A nanobody against an antitoxin from Candidatus Gastranaerophilales

The surface this binder covers is made of beta strands and adjoining loops, with exposed aromatic side chains beside an acidic stretch. It belongs to an antitoxin from an unclassified Candidatus Gastranaerophilales, and the chain studied may be just one domain of that protein. All structures and binding effects described here are computed, and none is a laboratory measurement.

Target sequence: MKTRFYYQIDYIDENGFANYIDTFCENKLKKAKKHWKILSLAQACISRDTYFVLDMYSYQEDETGLAIDDTDEWIKQILPERK

Starting nanobody sequence: QVQLVESGGGLVQAGDSLRLSCAASGRTNAINFMAWFRQAPGKEREFVAAIHLRYGGTYYADSVRGRFTISKDNAKNTVNLRMNSLKSEDTAIYYCAALLFKGQSYIPGEEYYKYWGQGTQVTVSS

In silico complex, binder last:
Amino acid sequence: MKTRFYYQIDYIDENGFANYIDTFCENKLKKAKKHWKILSLAQACISRDTYFVLDMYSYQEDETGLAIDDTDEWIKQILPERK
Amino acid sequence: QVQLVESGGGLVQAGDSLRLSCAASGRTNAINFMAWFRQAPGKEREFVAAIHLRYGGTYYADSVRGRFTISKDNAKNTVNLRMNSLKSEDTAIYYCAALLFKGQSYIPGEEYYKYWGQGTQVTVSS
Repeated sequence: MKTRFYYQIDYIDENGFANYIDTFCENKLKKAKKHWKILSLAQACISRDTYFVLDMYSYQEDETGLAIDDTDEWIKQILPERK
Repeated sequence: QVQLVESGGGLVQAGDSLRLSCAASGRTNAINFMAWFRQAPGKEREFVAAIHLRYGGTYYADSVRGRFTISKDNAKNTVNLRMNSLKSEDTAIYYCAALLFKGQSYIPGEEYYKYWGQGTQVTVSS
């Protein structure tokens, strides 16, 4: 098995629910950050009680390169940066 | 790969409060939602409450809304159910369950919860 990563943007609504927006392959972090910034700037014109997050996840691949179901794990929040 | 352990059940009087806890171990970063279900004797298991572990969104069944509060302790991977104004119809085995869906904003049916605790008995006498 081989560990792989991806990045996911979710929209966090005023009730704290995460709503899926998009995912990016492990080699597309720069693109994911750019997309997050565009969404976050646009959202500032719409609502102050909601925001977007960019998170990193891992999953496992079998020896044939296929994703193994139910192996996804949250790793960390990339954006906004947490202190 | 995920183990869930409930605690805090017991025998109480109607009108009392009780706090259940569910501790998660193992692949806890795989969990998006933790939920409480309950099953009274002779009845089907029913949803009680759920919480999104990272962002805190909460859901309640209508029968417990306003009386029960679900909360999380991220440092300990623990979810609590504070049960106030308990009634005899709240008597049941309470189960903790974990849902691994990523990116979901809603609480799917119990068939989507992959990991389950063994349950803790709550008995409310009049």

Residues are numbered sequentially along each chain, without an antibody numbering scheme. All three binding loops of the nanobody meet the target. In CDR1, Arg27 hydrogen-bonds to the backbone of target Asp70, Thr71 and Asp72 and forms a salt bridge with Glu73, while Asn29 pairs backbone to backbone with target Trp74. CDR2 lies across the strands, and CDR3 reaches target Tyr6, Asn19 and Asp70. Every mutation below is in the binder, and each variant is built on the best design so far and compared with it.

With leucine in place of Arg54 and tyrosine in place of Thr58, the binder is predicted to underperform the starting design. Both positions lie in CDR2, where Arg54 rests against target Trp74 and Thr58 grazes target Asn15 and Phe17. The variant cannot be placed reliably on the target. Arginine's long, charged side chain may suit the tryptophan ring better than leucine does, but either mutation could be responsible, and neither is kept.

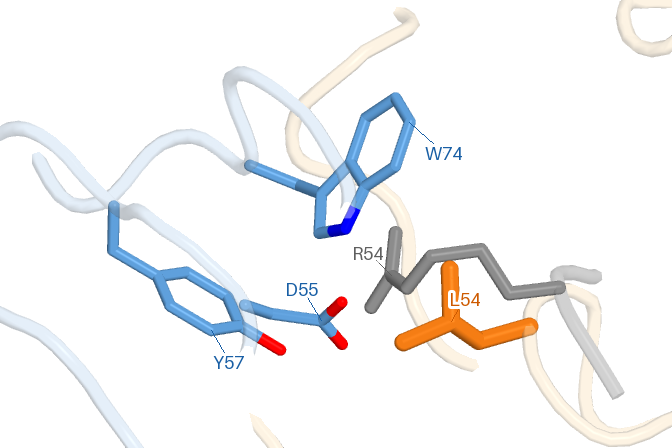
Leucine in place of Arg54 near target Asp55, Tyr57 and Trp74, overlaid on the earlier pose, with the old side chain gray, the new one orange and target residues blue. Here and below, any dashes link polar atoms that lie close in one sampled model; only those that persist from model to model count as bonds in the text.

Glycine in place of Lys114, in CDR3, worsens predicted binding. The lysine lies against target Asp70 and forms a salt bridge with it, whereas the glycine variant has no dependable binding position. Glycine offers neither reach nor charge, so this single mutation suggests that the pairing with the acidic loop matters. Lys114 stays.

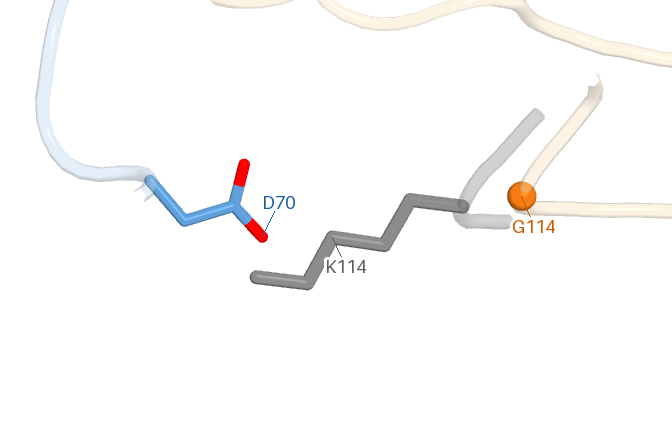
Glycine in place of Lys114, with target Asp70.

Our model suggests that glutamine in place of Gly57, together with alanine in place of Lys114, greatly hinders recognition of the target. Binder Gly57 in CDR2 makes a backbone hydrogen bond with target Gly16, a close approach that may leave little room for a side chain. Alanine, meanwhile, cannot form the salt bridge to target Asp70. No clear pose emerges, and the pair is discarded with their separate effects unresolved.

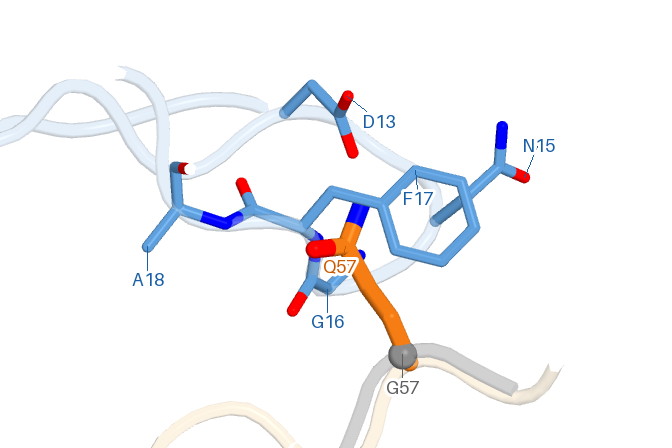
Glutamine in place of Gly57, overlaid on the earlier pose, with target Asp13, Asn15, Gly16, Phe17 and Ala18.

Provided it carries leucine in place of Phe101, the binder is expected to outbind the best design so far. The phenylalanine in CDR3 has no consistent contact with the target, but leucine settles against target Tyr57, Asp72, Glu73 and Trp74. A smaller, branched hydrophobic side chain probably fits beside these aromatic residues where a rigid ring does not. Leu101 is carried forward.

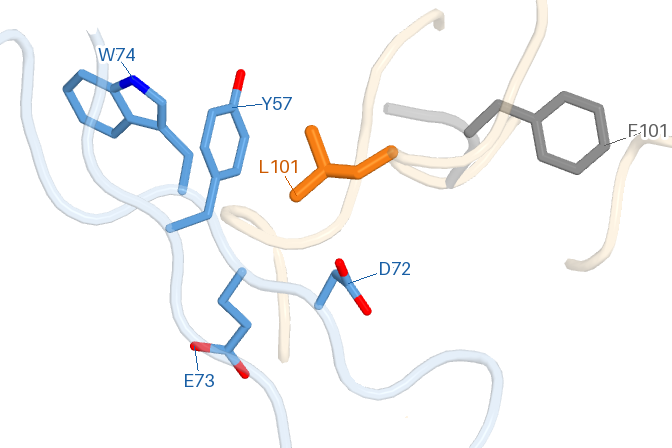
Leucine in place of Phe101, with target Tyr57, Asp72, Glu73 and Trp74.

For serine in place of Gly57, the computed consequence is much weaker binding. Where glycine bonds to the backbone of target Gly16, the serine variant finds no convincing pose. Even a small side chain seems unwelcome, perhaps because it crowds the target or because the loop needs backbone angles that glycine adopts most easily. The glycine is retained.

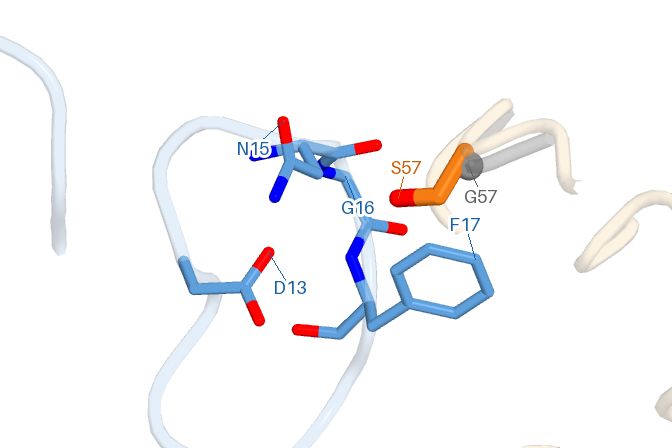
Serine in place of Gly57, overlaid on the earlier pose, with target Asp13, Asn15, Gly16 and Phe17.

The model indicates that glycine in place of Tyr55 severely hinders recognition. This CDR2 tyrosine covers target Ile12, Ala18 and Val53 and hydrogen-bonds to target Asp55, so it suits a hydrophobic patch with a polar edge. Glycine can do neither job, which probably explains why the variant's position on the target is uncertain. Tyr55 stays.

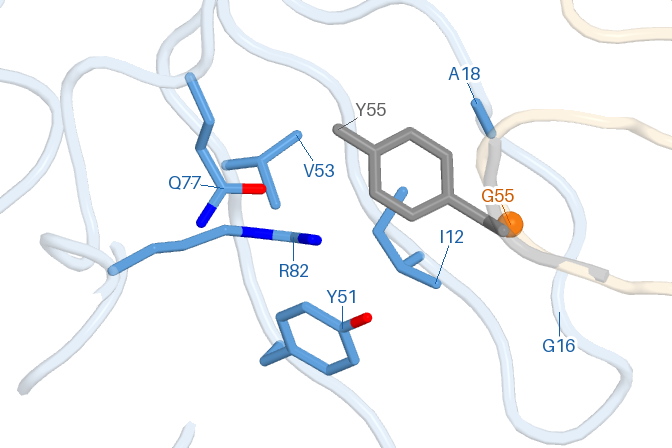
Glycine in place of Tyr55, overlaid on the earlier pose, with target Ile12, Gly16, Ala18, Tyr51, Val53, Gln77 and Arg82.

With asparagine in place of Tyr59 and valine in place of Leu100, the binder is predicted to track the best design so far closely. Tyr59 in CDR2 lies against target Phe17, which asparagine only brushes. Leu100 in CDR3 meets target Asp70, while the shorter valine makes no lasting contact, and binder Leu101 also loses touch with target Asp72. These contacts appear to contribute little, but the variant offers no gain and is not adopted.

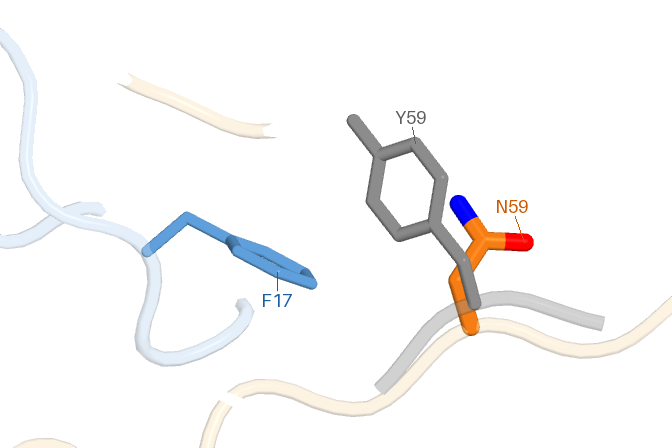
Asparagine in place of Tyr59, with target Phe17.

When phenylalanine stands in place of Arg54 and glutamine in place of Ser105, modelled binding worsens. The phenylalanine still lies against target Trp74, although without arginine's charge. In CDR3, Ser105 sits against target Asn19, whereas the longer glutamine merely skims Ala18, Asn19 and Tyr20. Either the lost charge or the looser fit might account for the decline, and both mutations are dropped.

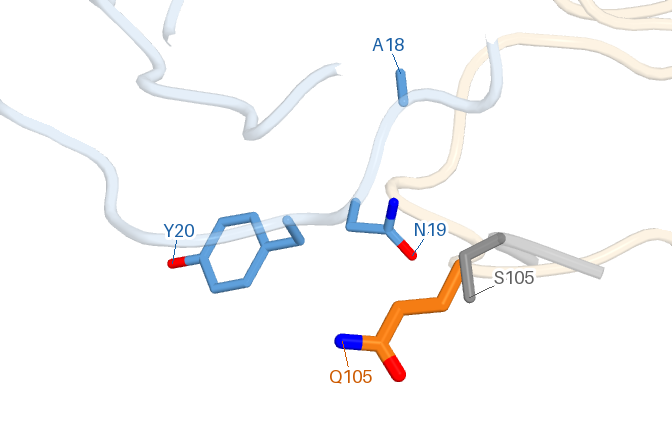
Glutamine in place of Ser105, with target Ala18, Asn19 and Tyr20.

Our model suggests that phenylalanine in place of Gly57 strongly impairs recognition. The pose with a backbone bond to target Gly16 gives way to no well-defined alternative. As with serine, the likely difficulty is having any side chain at this position, and the mutation is rejected.

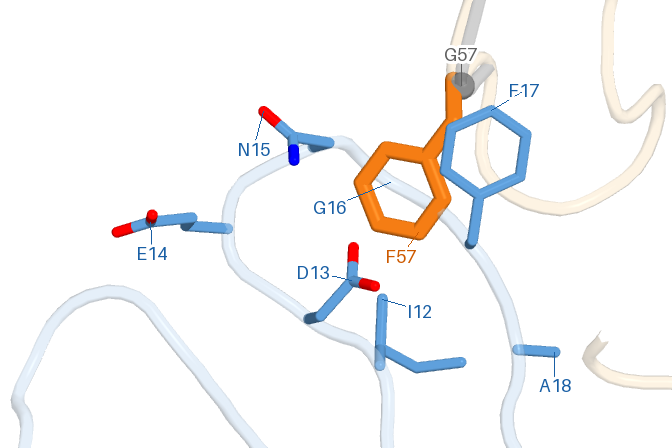
Phenylalanine in place of Gly57, overlaid on the earlier pose, with target residues Ile12 through Ala18.

As long as tyrosine in place of Gly56 and histidine in place of Gly57 are included, the binder is expected to fall short of the best design so far. Gly56 lightly touches target Gly16, and Gly57 bonds to its backbone. The variant adopts a different pose, in which neither new residue holds on to the target. The added bulk may make the original fit untenable, and both glycines are kept.

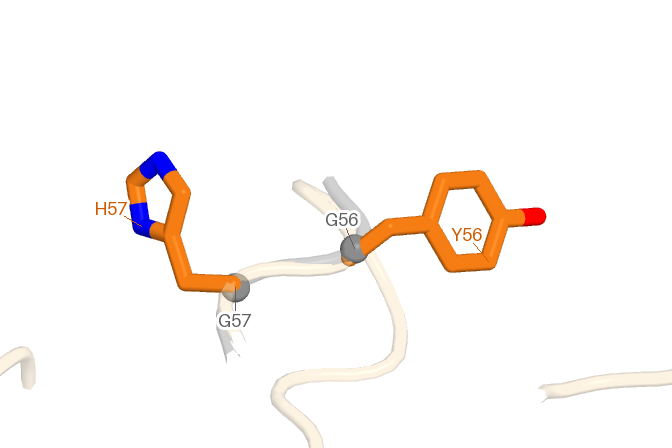
Tyrosine in place of Gly56 and histidine in place of Gly57, with the old binder overlaid on the new pose and no target residue near enough to draw.

Histidine in place of Ala30, in CDR1, sharply worsens computed binding. The alanine makes only glancing contact with target Asp72 and Glu73, yet the histidine variant cannot be docked with confidence. A ring here may crowd the segment that binder Arg27 and Asn29 grip, so a light contact need not mean spare room. Ala30 remains.

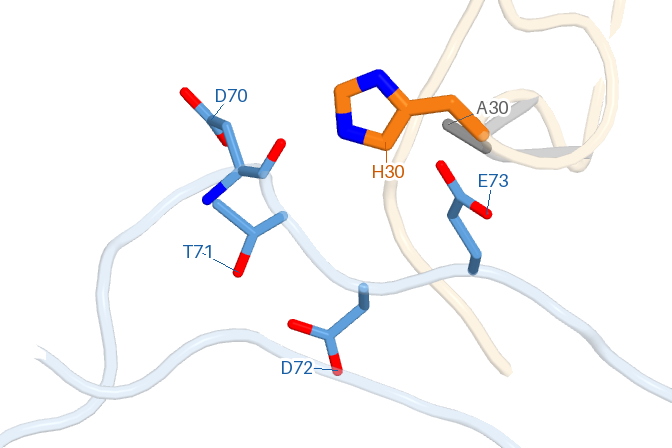
Histidine in place of Ala30, with target Asp70, Thr71, Asp72 and Glu73.

According to the model, valine in place of Gly103 and aspartate in place of Tyr112 together enhance recognition. Neither CDR3 position has a persistent target contact before or after. Elsewhere, binder Asn29 comes to rest against target Trp74, and binder Ser105 leaves target Asn19. The contacts do not explain the gain well, although a change in loop shape is possible. Both mutations are carried forward.

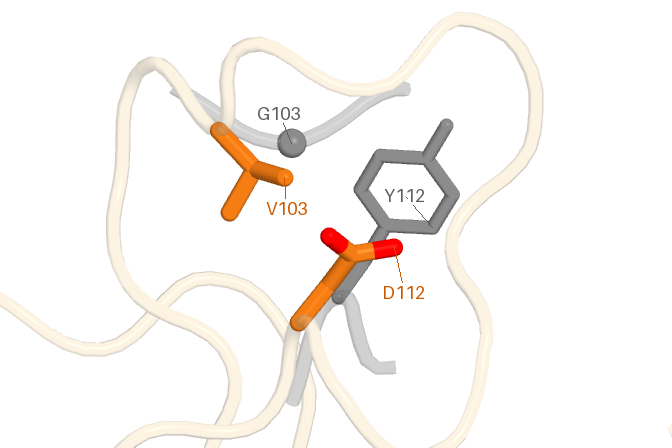
Valine in place of Gly103 and aspartate in place of Tyr112, with no target residue near enough to draw.

With phenylalanine in place of Tyr59 and tyrosine in place of Lys114, the binder is predicted to fall far behind the best design so far. Phe59 keeps the contact with target Phe17 and adds Asn15, but Tyr114 gives up both the salt bridge and the contact with target Asp70. Binder Asn29 shifts its packing from target Trp74 to Glu73, and the hydrogen bonds from binder Arg27 to target Thr71 and from binder Gly57 to target Gly16 disappear. The earlier glycine substitution at 114 makes the missing lysine the likelier cause. Neither mutation is kept.

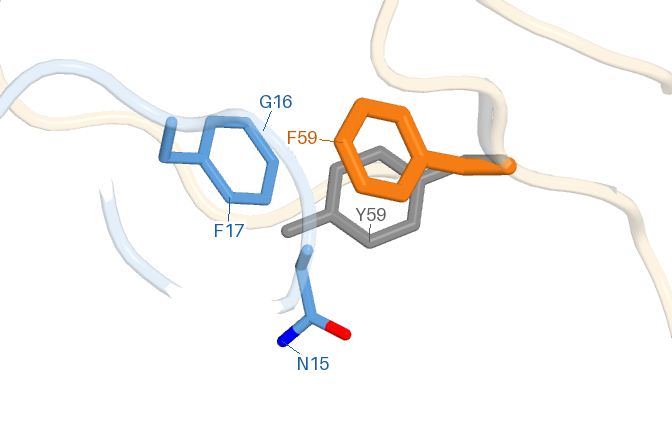
Phenylalanine in place of Tyr59, with target Asn15, Gly16 and Phe17 and the old binder overlaid on the new pose.

For tryptophan in place of Leu53 and arginine in place of Lys102, the prediction is that binding improves. Position 53 in CDR2 has no regular target contact with either residue. Lys102 in CDR3 touches target Tyr6 and Asp72, while arginine leaves Tyr6 and forms a salt bridge with Asp72. Binder Tyr55 also gains a hydrogen bond to target Gln77 and loses contact with Ala18. Arginine's broad charged tip suits a carboxylate and plausibly helps, but an indirect effect of tryptophan cannot be excluded. Both are carried forward.

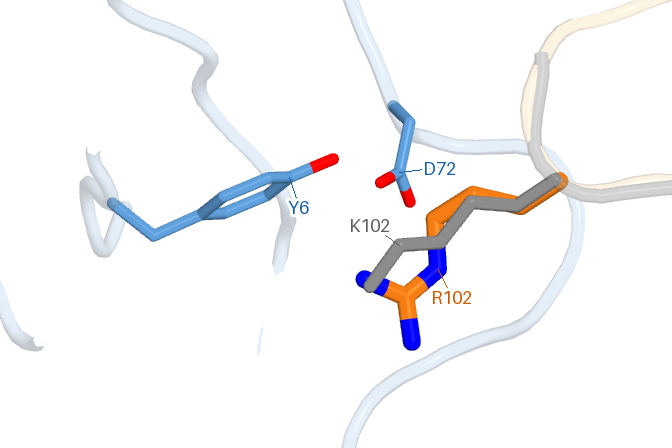
Arginine in place of Lys102, with target Tyr6 and Asp72.

Our model suggests that tyrosine in place of Phe33 and arginine in place of Leu100 hinder recognition. Position 33 in CDR1 still meets target Phe17, position 100 still meets target Asp70, and binder Gln104 gains contact with target Tyr20. The arginine forms no salt bridge despite its acidic neighbour. These contacts leave the decline unexplained, and the pair is set aside.

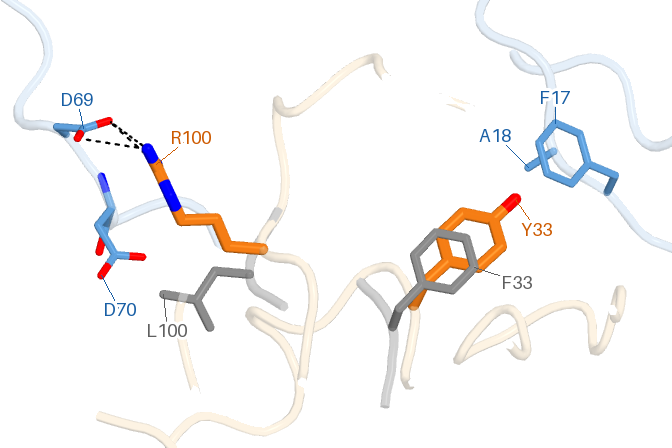
Tyrosine in place of Phe33 and arginine in place of Leu100, with target Phe17, Ala18, Asp69 and Asp70.

Given leucine in place of Arg54 and methionine in place of Tyr55, the binder is expected to underperform the best design so far by a wide margin. Arg54 lies against target Trp74, while Tyr55 covers target Ile12 and Val53 and hydrogen-bonds to Asp55 and Gln77. The variant has no trustworthy pose. Methionine is hydrophobic but lacks the ring and hydroxyl, a plausible cause, though leucine may share the blame. Neither is adopted.

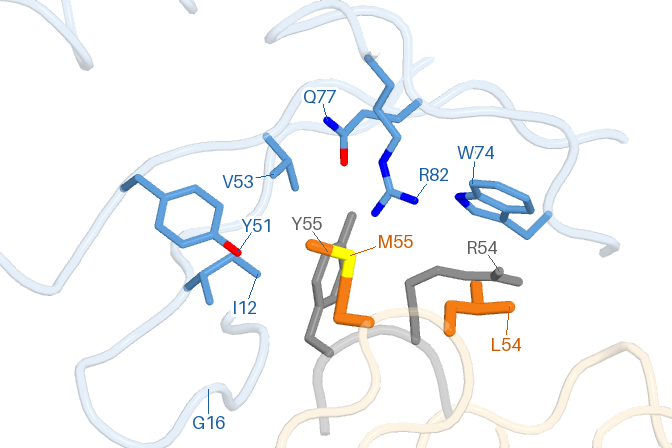
Methionine in place of Tyr55 and leucine in place of Arg54, overlaid on the earlier pose, with target Ile12, Gly16, Tyr51, Val53, Trp74, Gln77 and Arg82.

The best design overall differs from the start by Trp53, Leu101, Arg102, Val103 and Asp112. It is predicted to bind far better than the starting nanobody, with moderate confidence in the modelled interface.

Final sequence: QVQLVESGGGLVQAGDSLRLSCAASGRTNAINFMAWFRQAPGKEREFVAAIHWRYGGTYYADSVRGRFTISKDNAKNTVNLRMNSLKSEDTAIYYCAALLLRVQSYIPGEEDYKYWGQGTQVTVSS

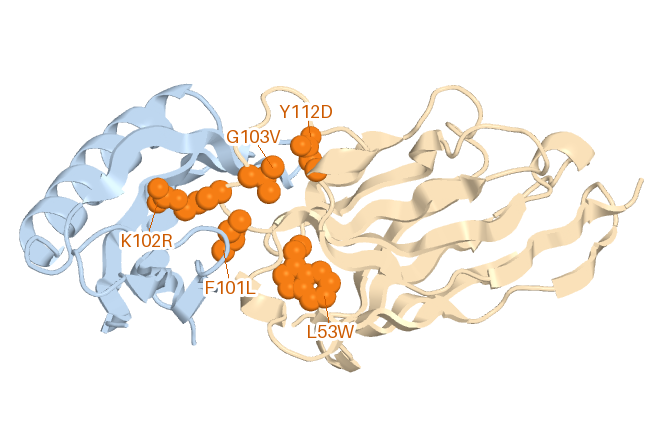
The final complex, with the target pale blue, the binder pale orange and the side chains that differ from the start as orange spheres.

Against this target, the predictions favor positive side chains that pair with the acidic stretch: binder Lys114 with target Asp70, Arg102 with Asp72 and Arg27 with Glu73. Of these, only Lys114 is tested by a single mutation. They also favor leucine at binder position 101 beside target Tyr57, and tyrosine at binder position 55, with its ring over target Ile12 and Val53 and its hydroxyl free to hydrogen-bond. Target Trp74 is held by binder Asn29 and Arg54, and every variant replacing that arginine is predicted to bind worse, though each carries another mutation. Binder Trp53, Val103 and Asp112 accompany gains without established roles, while the contacts of Tyr59 and Leu100 seem more dispensable. The predictions argue against any side chain at binder position 57, bulk at position 30, loss of the tyrosine at 55 and loss of the positive charge at 114.